User: The target is bacterial thioredoxin: MAENVLEFTDANFQSEVLEASEPVLVDFWAPWCGPCKMMMPTIEEIASDYSGRVRVGKLNTDENPGIASASSISAIPTVKLYKGGQVVETFVGVTPKERFAASLDSQL

The starting antibody Fv is: VH: QVQLVQSGAEVKKPGASVKVSCKASGYSIDLDNIHWVRQAPGQGLEWMGYIDPDYDYTKYNEKFKGKATMTSDTSASTAYMELSSLRSDDTAVYYCARQLDDSLALAYWGQGTTVTVSS VL: DIVMTQSPSTLSASVGDRVTITCKASQSINTHLAWYQQKPGKAPKLLISDASTLQSGVPSRFSGSGSGTEFTLTISSLQPDDFATYFCQQAQGLPLTFGQGTKLEIK

Folding the sequences together gives this model.
Amino acid sequence: MAENVLEFTDANFQSEVLEASEPVLVDFWAPWCGPCKMMMPTIEEIASDYSGRVRVGKLNTDENPGIASASSISAIPTVKLYKGGQVVETFVGVTPKERFAASLDSQL
Amino acid sequence: QVQLVQSGAEVKKPGASVKVSCKASGYSIDLDNIHWVRQAPGQGLEWMGYIDPDYDYTKYNEKFKGKATMTSDTSASTAYMELSSLRSDDTAVYYCARQLDDSLALAYWGQGTTVTVSS
Amino acid sequence: DIVMTQSPSTLSASVGDRVTITCKASQSINTHLAWYQQKPGKAPKLLISDASTLQSGVPSRFSGSGSGTEFTLTISSLQPDDFATYFCQQAQGLPLTFGQGTKLEIK
Repeated sequence: MAENVLEFTDANFQSEVLEASEPVLVDFWAPWCGPCKMMMPTIEEIASDYSGRVRVGKLNTDENPGIASASSISAIPTVKLYKGGQVVETFVGVTPKERFAASLDSQL
Repeated sequence: QVQLVQSGAEVKKPGASVKVSCKASGYSIDLDNIHWVRQAPGQGLEWMGYIDPDYDYTKYNEKFKGKATMTSDTSASTAYMELSSLRSDDTAVYYCARQLDDSLALAYWGQGTTVTVSS
Repeated sequence: DIVMTQSPSTLSASVGDRVTITCKASQSINTHLAWYQQKPGKAPKLLISDASTLQSGVPSRFSGSGSGTEFTLTISSLQPDDFATYFCQQAQGLPLTFGQGTKLEIK
């Protein structure tokens, strides 16, 4: 239950991520993934801290194979930062909040 | 040590249903990512689906949608799988298994429950 | 679905032999492959995860290798306890799929 964390899907990815005017942080995850769950509080904190400046959401790779394949996701968790419809940074594996914050600050 | 203990063997007639239980013990509470796998006599292994009670999430192999229903009771550390409208080709050993935390490899297996469907 | 094909289906060998079982995936699964041992009437036992990671308690004579679409399980010096059926499983995604099995028999 993360009110500032959006749900991205095959259906909404184009409009919500690729066409967004603000930077978009996308957490690629799956319900079976223990490390993905461990990182969820970090993603929630980032979403709260950057509310209004960065769009933060997650994409369930089990339910959204189209975008997962198009994004070349070979391991989860993977977080990608989009700006202007392009990936500007990729984080593979459990990533501390400070790494996300540094990357986001550099893009704002 | 993680242990998964399943309910005992069942003999059923076609059209009946059966509910197999899978109780976790040893490390008391973690039912997350419990998978169900079947093995027909003399055959290989076939994945049926998994349940994650913490996320209230169940994913079924499409082949078993409508046949299998997976549930859990976290207060009893027990996962369940119910098979409905049993047919003779549902005769198999049914295993529950827990995956590794960071992989879909199945590390801990119950002993199996034999379900025999015959008239 | 990702199809997993093992070879051989049956392998006859003697105690002390080195044996190799292969597993091929219908598409790349990176290193996300598991190997299991199963004895009659028993549940499968996980031997190796992530293509090459030996599980706790598994004898060091077992090893795995491979990436992409081709993988091998090797037993360097067979012991009597090793005669069993072996399965590979892709752990890349759902639905999970298994190879058809390789029965390792005493010669």

Where does it sit on the target?

Reply: It centres on target W32, whose backbone forms hydrogen bonds with VH N33, Y50 and Q99. Nearby, VH D52 and K59 form salt bridges with target K37 and E63 respectively, while VL reaches target D62 and S74. Numbering is sequential along each chain. Every structure and binding outcome here is computed, not measured.

User: What does VH D101->I do?

Reply: The predicted effect is negative, so the starting design remains the parent, the best design so far. In CDR-H3, VH D101 makes a backbone-to-backbone hydrogen bond with target G34. With isoleucine, the antibody has no reliable placement. Branching so near the backbone may fit this spot poorly.

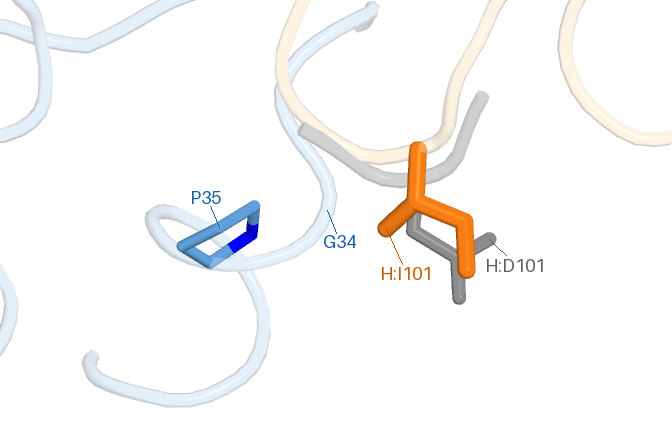
VH D101->I beside target G34 and P35, with the old side chain gray, the new one orange and target residues blue. Throughout, dashed lines are the polar contacts of just the one model drawn; a bond that most other predictions lack is treated as absent in the text.

User: And VH Y57->T with VH D101->L?

Reply: This variant is predicted to bind worse than the parent. VH Y57, in CDR-H2, rests against target P31 and hydrogen-bonds to target E63. Threonine may be too short to do both, but the new pose is uncertain, and the leucine could also contribute.

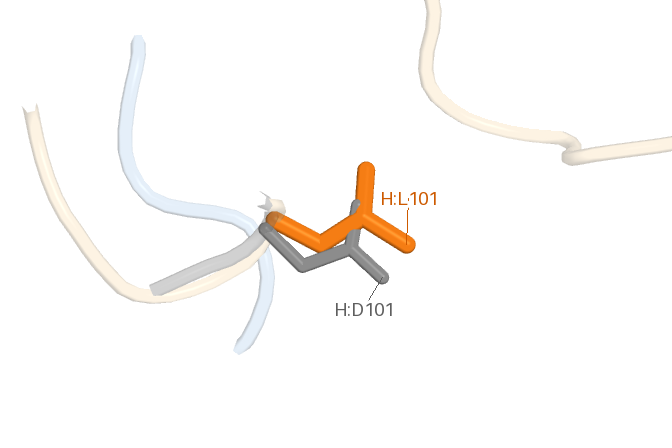
VH D101->L overlaid on the parent's pose, with no target residue close enough to draw.

User: What about VH Y57->H with VL N30->D?

Reply: A weaker binder is expected. Histidine may lack the tyrosine's reach toward target E63, while aspartate adds a charge in CDR-L1, where VL N30 only grazes target S74. There is no dependable pose to test either idea.

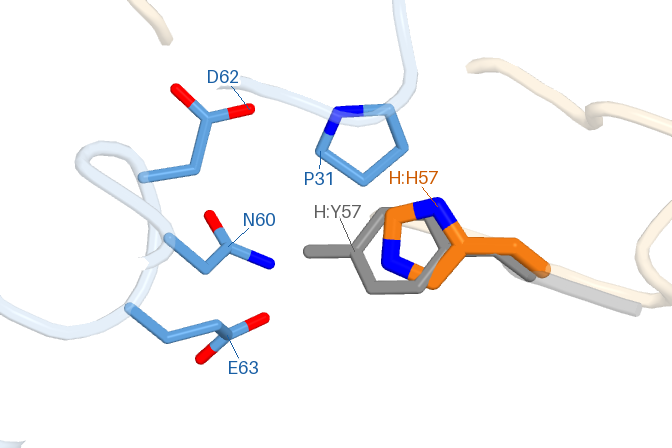
VH Y57->H overlaid on the parent's pose, near target P31, N60, D62 and E63.

User: Suppose VH D101->I comes with VL Q92->L?

Reply: Again the predicted effect is negative. VL Q92, in CDR-L3, has only marginal contact with target S74, and the variant's contacts are unresolved. The isoleucine is unfavorable alone, and adding leucine does not rescue it.

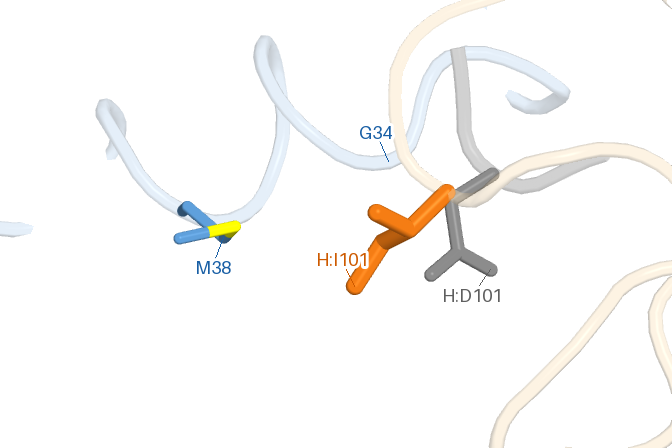
VH D101->I beside target G34 and M38.

User: How does VH Y57->K with VL N30->L fare?

Reply: It is predicted to bind worse. Lysine could in principle pair with target E63, but no trustworthy pose emerges. Losing the tyrosine against target P31 may be the cost, although every replacement of VH Y57 comes with a second change.

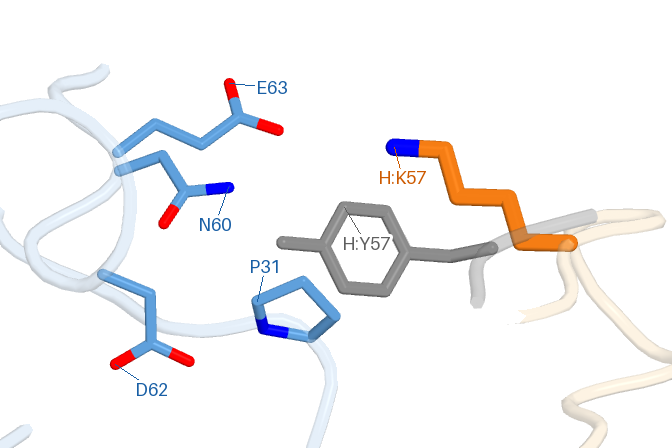
VH Y57->K near target P31, N60, D62 and E63.

User: And VH Y55->P with VH Q99->I?

Reply: The pair has a negative predicted effect, leaving the parent unchanged. Proline removes the CDR-H2 aromatic ring lying against target W29 and K37, and isoleucine's side chain cannot hydrogen-bond to the target W32 backbone. Either could explain why the variant cannot be placed with confidence.

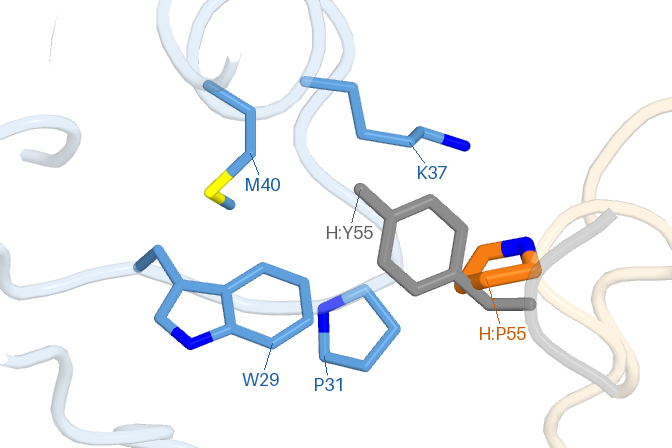
VH Y55->P among target W29, P31, K37 and M40.

User: What about VH Q99->N?

Reply: This is expected to be a much stronger binder, and it becomes the parent. Asparagine keeps the hydrogen bond to the target W32 backbone with a side chain one carbon shorter. Elsewhere, VH D52 now meets target P31, VH Y57 packs against target E63, and VH K59 hydrogen-bonds to the target D62 backbone. The shorter amide plausibly lets CDR-H2 settle closer.

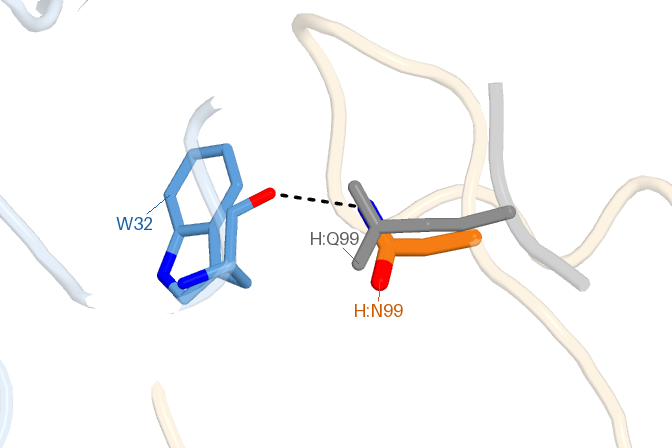
VH Q99->N beside target W32.

User: What happens with VH D102->S and VL T53->S?

Reply: The variant is predicted to bind worse than the new parent. VH residue 102 touches target P35 before and after, and VL residue 53 has no consistent target contact in either form. The contacts do not explain the decline.

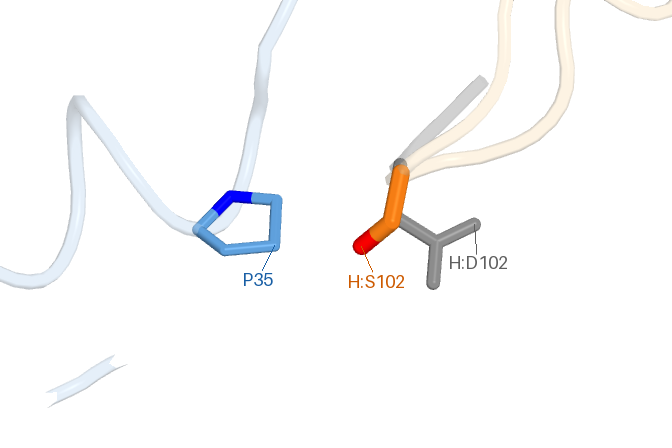
VH D102->S beside target P35.

User: And VH N99->D with VH S103->D?

Reply: The predicted effect is strongly negative. In the parent, VH N99 bonds to the backbone of target W32, and VH S103 brushes the same residue. The variant has no reliable pose. Aspartate lacks the amide's hydrogen-bond donor, and more negative charge in an already acidic loop may be costly to bury.

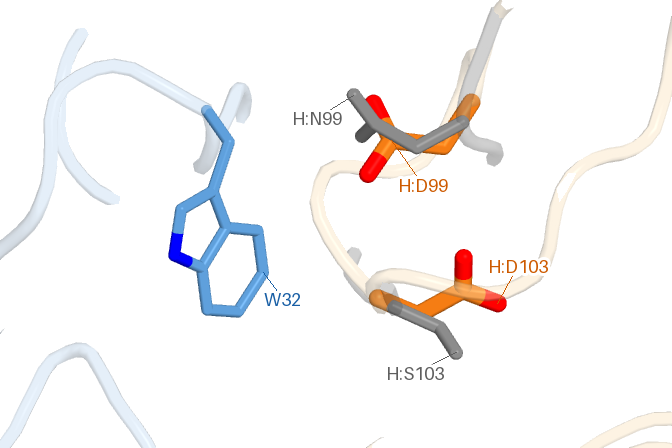
VH N99->D and VH S103->D overlaid on the parent's pose, beside target W32.

User: How about VH D102->E with VL L94->I?

Reply: Predicted binding is about the same, so the parent stays. Glutamate keeps the charge and the contact with target P35, while isoleucine lies against target D62 as leucine does. Both preserve the existing chemistry.

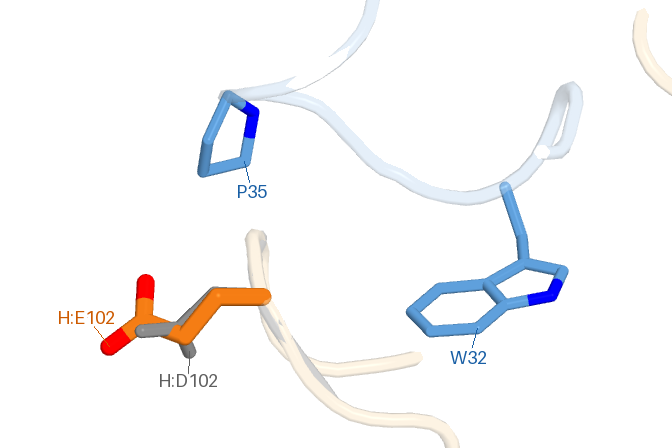
VH D102->E near target W32 and P35.

User: And VL N30->H with VL L94->V?

Reply: This variant is predicted to bind far better, and both replacements carry forward. Histidine packs against target S74, which asparagine only skims, and the smaller valine maintains contact with target D62. The ring may fill spare room while valine eases the fit, but their contributions cannot be separated.

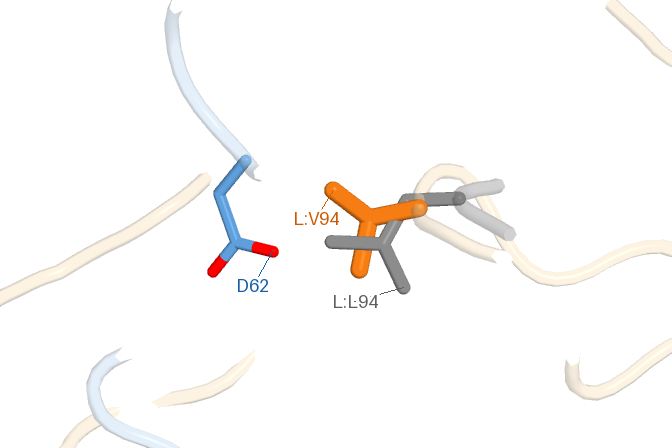
VL L94->V beside target D62.

User: What do VH Y50->W and VH D54->L do?

Reply: A much weaker binder is expected. In the parent, VH Y50 nestles against target P31, W32 and D62, hydrogen-bonding to D62 and the W32 backbone, while VH D54 just reaches target K37. Tryptophan is bulkier and lacks the hydroxyl, and leucine removes a charge near that lysine. With the new pose uncertain, either could be responsible.

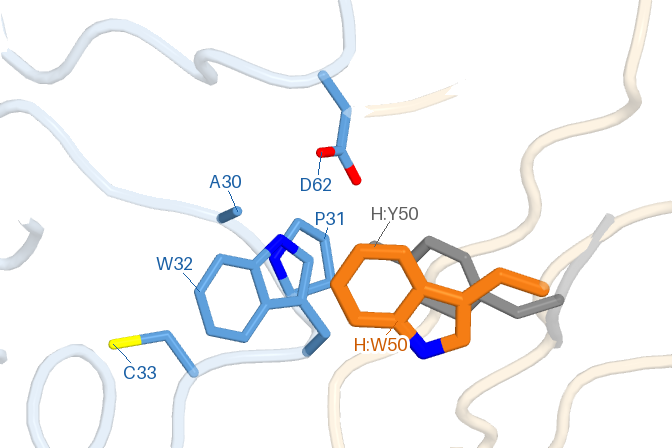
VH Y50->W overlaid on the parent's pose, among target A30, P31, W32, C33 and D62.

User: What about VH D52->S with VH D101->F?

Reply: The predicted effect is positive, and this variant becomes the parent. Phenylalanine retains the backbone bond to target G34 and adds packing against target G34, P35 and M38. Serine gives up the salt bridge to target K37 and most contact with target P31, but VH D54 takes over the bridge and VH Y55 now meets P31. VH Y50 loses its packing against target D62.

A flat ring may suit this nonpolar patch better than isoleucine or leucine does. However, those variants have a different parent, and nothing isolates phenylalanine from the serine.

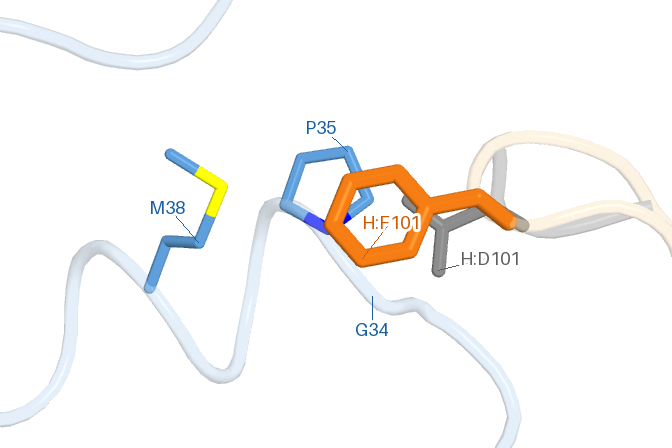
VH D101->F beside target G34, P35 and M38.

User: And VH D102->L?

Reply: It is predicted to bind worse. Both side chains rest on target P35, so the contacts offer no clear cause. Taken with the serine and glutamate variants, this suggests a preference for an acidic residue here.

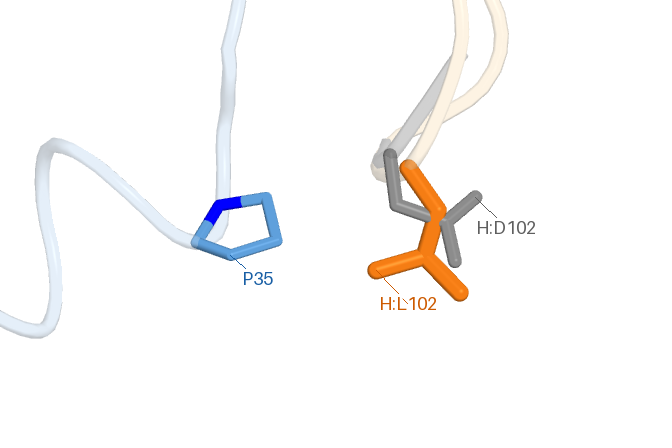
VH D102->L beside target P35.

User: How does VH K59->Y with VH L104->M compare?

Reply: It is expected to be a weaker binder than the parent. Tyrosine leans on target D62 but forfeits lysine's hydrogen bond to that backbone and its salt bridge with target E63. Methionine, like leucine, contacts target W32, but VH Y50 loses its bond to the W32 backbone. These polar losses probably matter, though neither replacement is assessed alone.

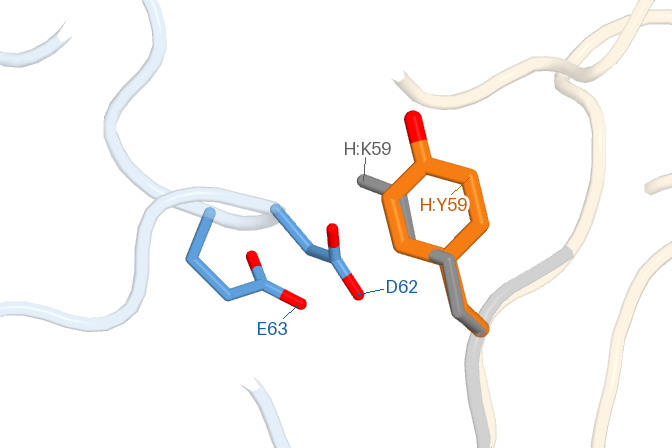
VH K59->Y near target D62 and E63.

User: Which design is best overall?

Reply: The one carrying VH D52->S, Q99->N and D101->F with VL N30->H and L94->V. It is predicted to bind far better than the start, with a confidently modelled interface.

Its sequence is: VH: QVQLVQSGAEVKKPGASVKVSCKASGYSIDLDNIHWVRQAPGQGLEWMGYISPDYDYTKYNEKFKGKATMTSDTSASTAYMELSSLRSDDTAVYYCARNLFDSLALAYWGQGTTVTVSS VL: DIVMTQSPSTLSASVGDRVTITCKASQSIHTHLAWYQQKPGKAPKLLISDASTLQSGVPSRFSGSGSGTEFTLTISSLQPDDFATYFCQQAQGVPLTFGQGTKLEIK

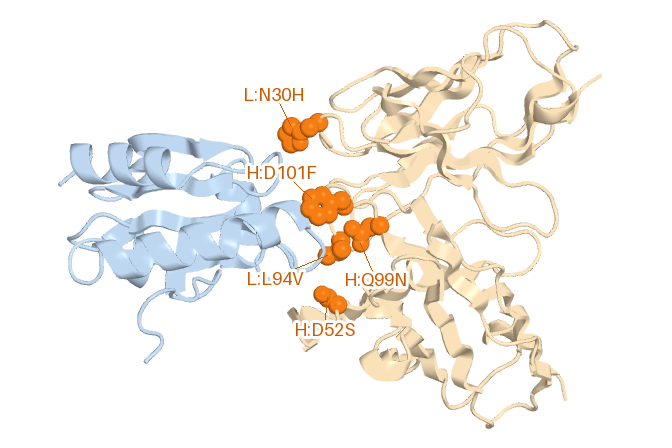
The final complex, with the target pale blue, the binder pale orange and side chains that differ from the start as orange spheres.

User: What does this target want from a binder?

Reply: The predictions favor surrounding target W32 with hydrogen bonds to its backbone from VH N33, Y50 and N99, plus nonpolar packing from VH L104. The short amide at VH 99 is the clearest individual gain.

Around that core, they favor tyrosines at VH 55 and 57 over target P31, an acid facing target K37, lysine at VH 59 facing target E63, and an acid at VH 102. Paired replacements support phenylalanine at VH 101 against target P35 and M38, histidine at VL 30 joining VL H32 at target S74, and valine at VL 94 by target D62.

They disfavor isoleucine at VH 101 and leucine at VH 102. On the less direct evidence of pairs, they also argue against acids at VH 99 and 103, and against giving up the interface tyrosines or lysine of CDR-H2.